The target is a ferric uptake regulator family protein from Sphingobacterium: MEADIIEALKERGLVMTEKRIWIVKAICQAGFIPDVETFWLELRETRPVSWSTIHSTLRLMTLCGILQRESEGHRLVSYLLVDTEKSKNTYQ

Our starting design is a 68-residue minibinder: QALLAALGRPLTREERRAEREARRFPEEVQRRVRELFEDWAAGNPDASPEDQLFFFQKLLRHFRRLLQ

At the site, the target's hydrophobic Trp40 and Leu41 lie among acidic Asp35, Glu37, Glu42 and Glu45 and basic Arg44 and Arg75. The binder meets them with its second and third helices. All the structures here are modelled, and the effects on binding are computed estimates that no experiment has tested. Each variant is built on the best design so far and compared with it.

We begin in binder helix 3 with Phe55→Lys, which is predicted to bind far worse. The original ring rests against the target's Glu37, Trp40 and Leu41, and with lysine the binder has no reliable placement. Probably a charged chain is a poor substitute on this largely hydrophobic patch.

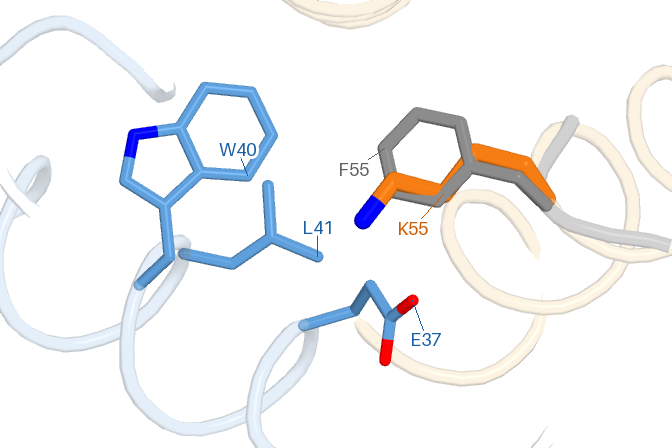
Binder Phe55→Lys, with the old side chain gray, the new one orange, and target Glu37, Trp40 and Leu41 blue. Only one of the repeated predictions is pictured each time, with dashes for its possible hydrogen bonds; the description keeps to bonds found in a majority of the models.

With Gly43→Ala in helix 2 and Leu66→Lys in helix 3, computed binding goes down. Alanine settles against target Trp51, and lysine still touches target Glu45. However, binder Asp39 loses its hydrogen bond to the Trp51 backbone, and binder Glu50 its salt bridge to target Arg75. Either replacement could be responsible.

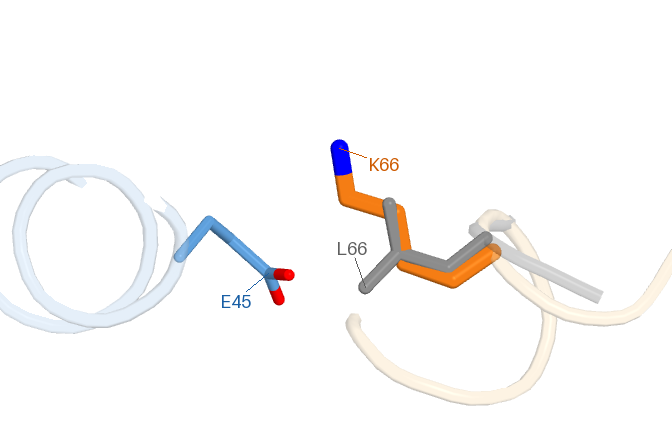
Binder Leu66→Lys beside target Glu45.

Pairing Val29→Ile in helix 2 with Phe63→Pro in helix 3 is predicted to impair binding severely. Neither original residue has much contact with the target, yet no convincing complex emerges. Proline may disrupt the helix, although its effect is not isolated here.

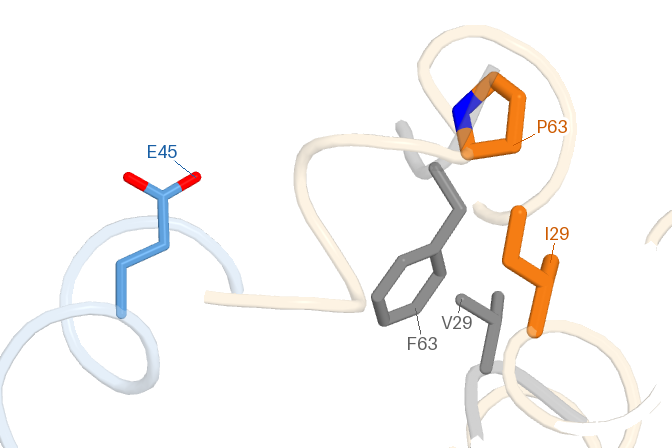
Binder Phe63→Pro and Val29→Ile, with target Glu45.

Leu66→Phe, near the end of helix 3, leaves predicted affinity about the same. Leucine lies against target Glu45, whereas the ring only grazes it, suggesting that this contact matters little. Leucine stays.

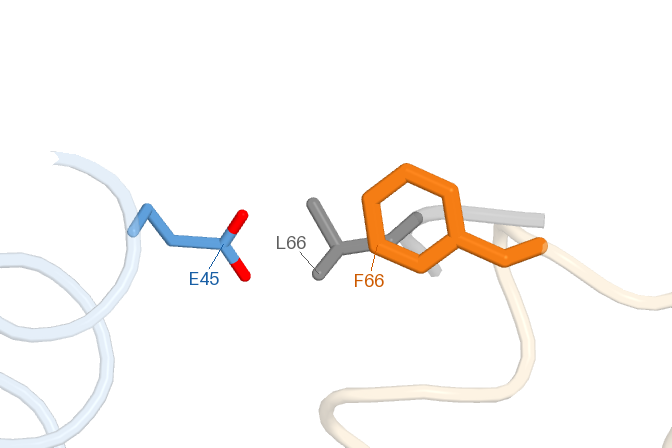
Binder Leu66→Phe next to target Glu45.

When Asn44→Ile, in a binder loop, accompanies Leu66→Val, the modelled interface deteriorates sharply. Beforehand, asparagine brushes target Trp51 and leucine meets target Glu45. Afterwards, the binder's position is too uncertain for contacts to explain the result.

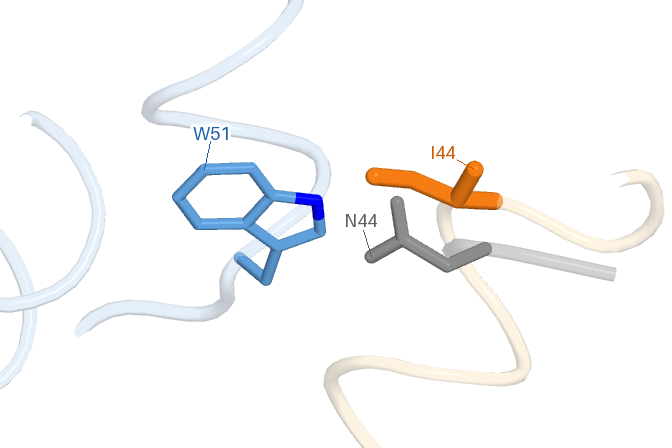
Binder Asn44→Ile near target Trp51.

Asp39→Leu, in helix 2, is predicted to bind much worse. Aspartate touches the target's Trp40 and Ser50, forms a salt bridge with Arg44 and hydrogen-bonds to the backbone of Trp51. Leucine can make neither polar interaction, which may be why this variant finds no dependable fit.

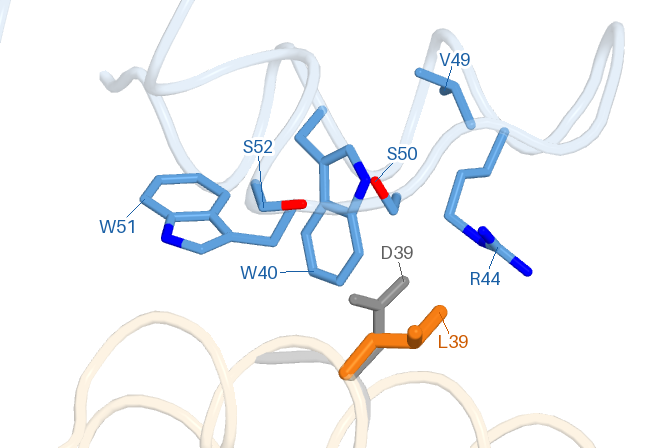
Binder Asp39→Leu, laid onto the earlier design's pose, with target Trp40, Arg44, Ser50 and Trp51.

For Asp39→Ala, predicted affinity falls steeply, again without a trustworthy placement. Since small and large nonpolar side chains fare alike, the likely cause is the missing carboxylate.

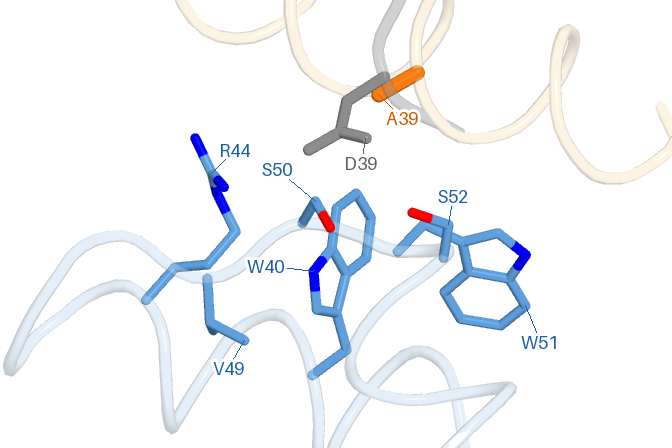
Binder Asp39→Ala among target Trp40, Arg44, Ser50 and Trp51.

Further along helix 2, Gly43→Phe sends computed binding far down. Glycine hardly reaches target Trp51, while the ring lies against the target's Trp51, Ser52 and His55. Meanwhile, binder Phe55 loses touch with target Leu41. The added bulk may gain contact here by disturbing the fit elsewhere.

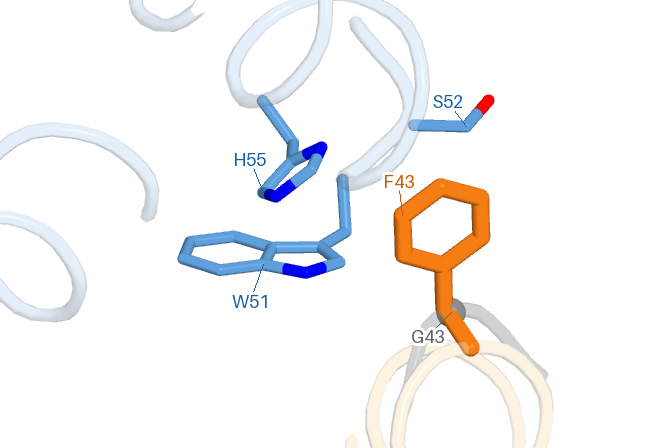
Binder Gly43→Phe with target Trp51, Ser52 and His55.

Arg65→His, in helix 3, is predicted to improve binding. Arginine forms a salt bridge with target Glu42, whereas histidine has no lasting partner on the target, and binder Leu66 also slips off target Glu45. These losses don't explain the gain, but they suggest the bridge is dispensable. This variant succeeds the starting design as the best design so far.

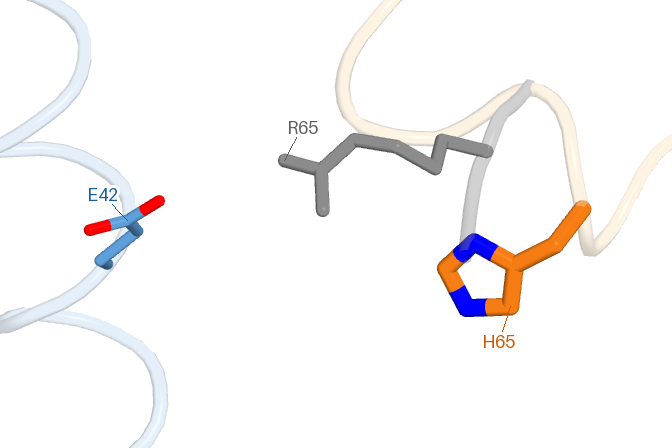
Binder Arg65→His beside target Glu42.

Add Leu36→Ala in helix 2 and Glu50→Asp in helix 3, and predicted affinity rises. Both side chains get shorter: alanine only skims the target's Trp40, Leu41 and Arg44, where leucine sits snugly, and aspartate gives up the salt bridge to target Arg75. Binder Leu66 regains target Glu45. The contacts offer no clear reason for the gain, and we can't credit either replacement alone. Both are carried forward with His65.

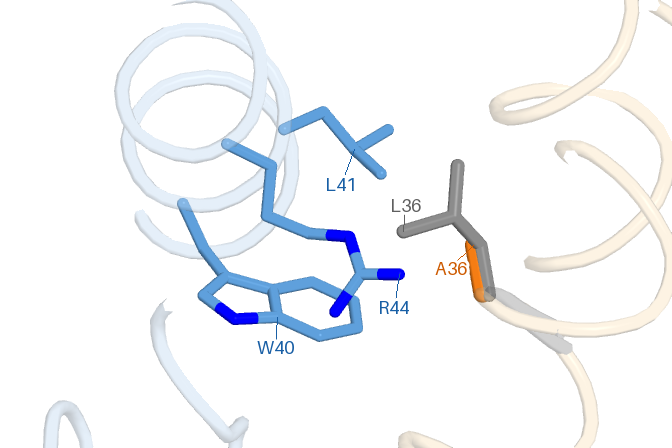
Binder Leu36→Ala facing target Trp40, Leu41 and Arg44.

With Phe55→Ile, the design is predicted to bind worse. Isoleucine keeps contact with target Glu37 but not with target Trp40 or Leu41, and the binder's own Trp40 loses its hydrogen bond to Glu37. Hydrophobicity alone seems insufficient without the ring's shape and reach.

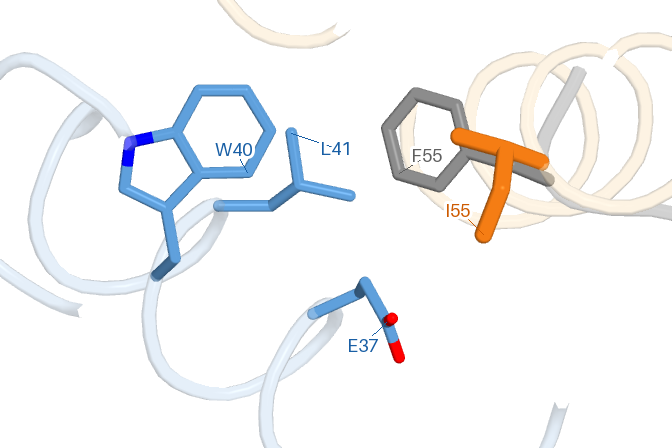
Binder Phe55→Ile with target Glu37, Trp40 and Leu41.

Together, Phe54→Trp and Phe55→Asn in helix 3 make the modelled interface deteriorate greatly. Tryptophan lies against target Arg75, as its predecessor does. Asparagine hydrogen-bonds to target Glu37 but leaves the hydrophobic patch, while binder Trp40 loses its bond to Glu37 and binder His62 its contact with target Glu42. The earlier variants make position 55 the likelier cause.

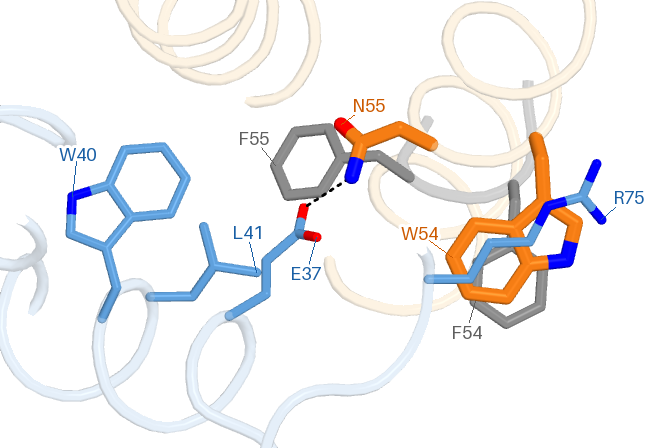
Binder Phe55→Asn and Phe54→Trp, with target Glu37, Trp40, Leu41 and Arg75.

Computed binding holds roughly steady with Phe54→Leu. Leucine maintains the contact with target Arg75, so a ring appears optional here. Binder Asp51 now presses against that arginine too, but binder Lys58 brings a like charge close, perhaps offsetting it. Phenylalanine is retained.

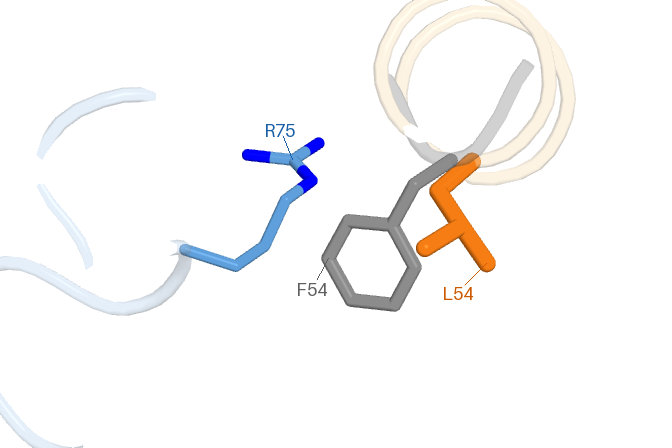
Binder Phe54→Leu alongside target Arg75.

Phe55→Leu plus Lys58→Arg, both in helix 3, is predicted to impair binding heavily. The original lysine forms salt bridges with the target's Asp35 and Glu37, next to the patch under the ring. Although the replacements preserve hydrophobicity and charge, the binder cannot be placed with confidence. Shape may matter at either position or both.

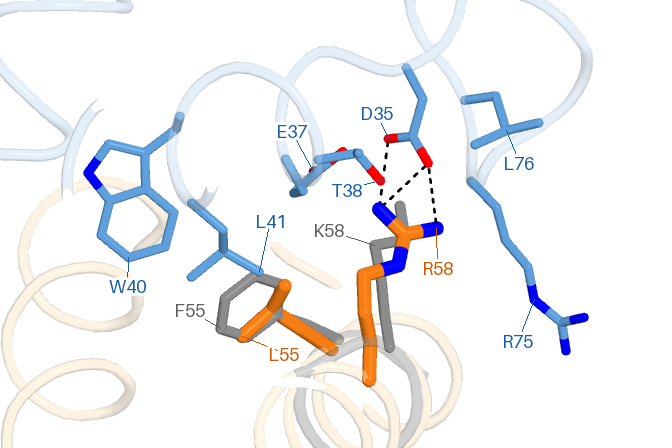
Binder Lys58→Arg and Phe55→Leu, with target Asp35, Glu37, Trp40 and Leu41.

With Phe55→Tyr and Lys58→Tyr, predicted affinity falls a long way, and the bound arrangement is uncertain. One tyrosine adds a hydroxyl near the hydrophobic patch, and the other removes the charge facing the target's acids. Either could plausibly be costly.

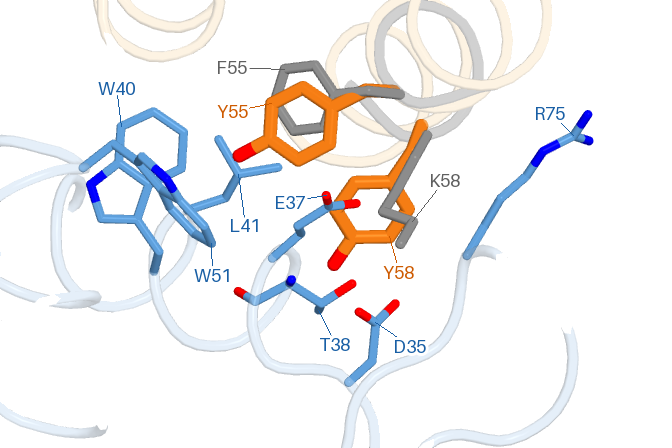
Binder Lys58→Tyr and Phe55→Tyr, laid onto the earlier design's pose, with target Asp35, Glu37, Trp40 and Leu41.

The variant combining Ala36→Leu and Asn44→Val is predicted to bind far worse. Leucine recovers its hold on the target's Trp40, Leu41 and Arg44, and valine meets target Trp51 and His74. Binder Asp51 gains a hydrogen bond to His74, while binder Leu66 leaves target Glu45. The contacts, mostly gains, don't account for the decline.

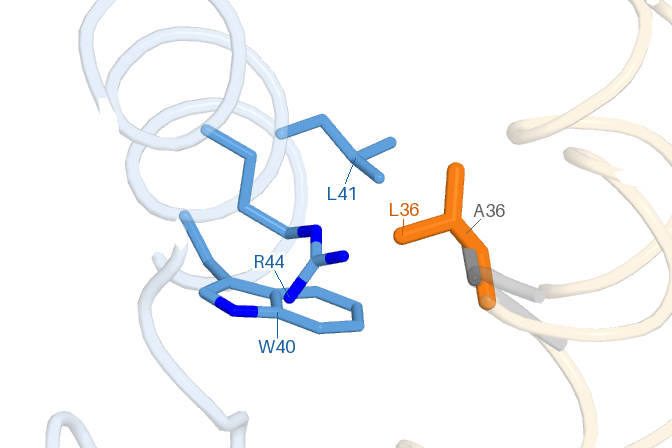
Binder Ala36→Leu with target Trp40, Leu41 and Arg44.

Computed binding goes down sharply with Arg32→Tyr in helix 2. Arginine's salt bridge to target Glu45 gives way to a ring that leans on target Arg44 and hydrogen-bonds to it. Binder Phe55 also loses target Leu41. The new interactions apparently cannot repay those losses.

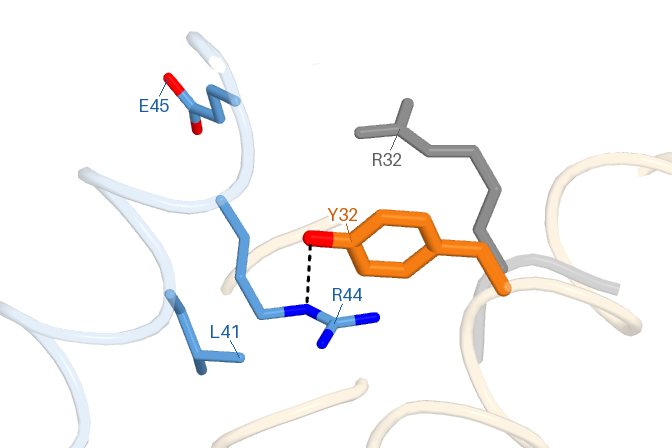
Binder Arg32→Tyr near target Leu41, Arg44 and Glu45.

Leu66→Val on its own leaves predicted affinity essentially unchanged, and is not kept. Valine touches target Glu45 just as leucine does. This points to Asn44→Ile as the trouble in their earlier pairing, though the surrounding design has since changed.

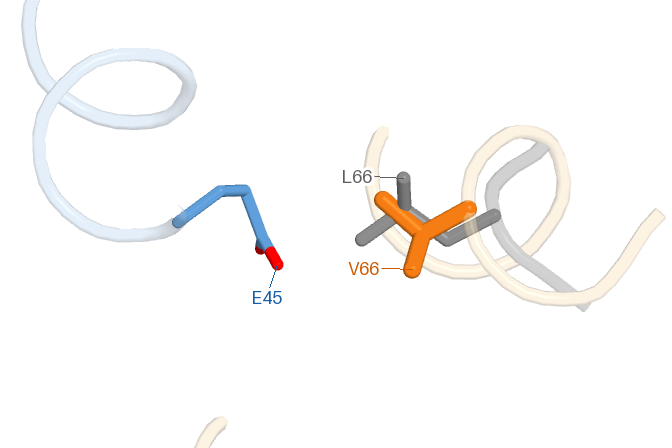
Binder Leu66→Val beside target Glu45.

The best design overall carries Leu36→Ala, Glu50→Asp and Arg65→His. It has a confidently modelled interface and is predicted to bind far better than the start.

Its sequence is: QALLAALGRPLTREERRAEREARRFPEEVQRRVREAFEDWAAGNPDASPDDQLFFFQKLLRHFRHLLQ

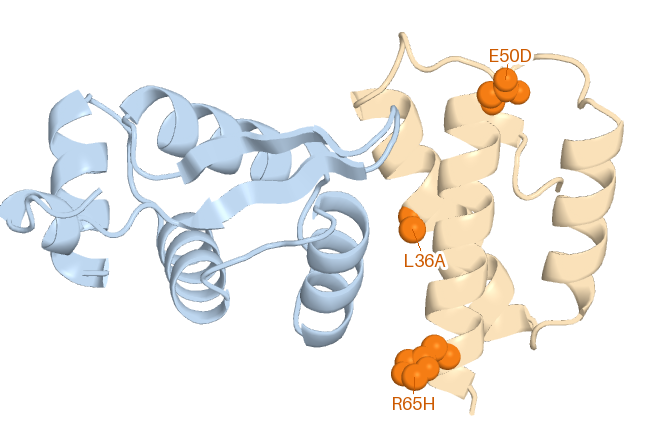
The whole final complex, with the target pale blue, the binder pale orange and the side chains that differ from the start as orange spheres.

So what does this target want? The predictions favor phenylalanine at binder position 55, covering target Trp40 and Leu41, and aspartate at 39, engaging target Arg44 and the Trp51 backbone. They also favor binder Arg32 opposite target Glu45. Binder Lys58 pairs with target Asp35 and Glu37, though it is never varied alone. The binder's Trp40, Asp51, Leu59 and His62 contribute contacts too, but their alternatives are unexplored.

There is more freedom at binder position 54, which accepts leucine, and at 66, which accepts valine or phenylalanine. The predictions prefer histidine at 65, and alanine at 36 together with aspartate at 50, even at the cost of salt bridges. They argue against a nonpolar residue at 39, a bulky ring at 43 and every replacement tried at 55. Less certainly, because these come from paired replacements, they also disfavor isoleucine or valine at 44 and proline within helix 3.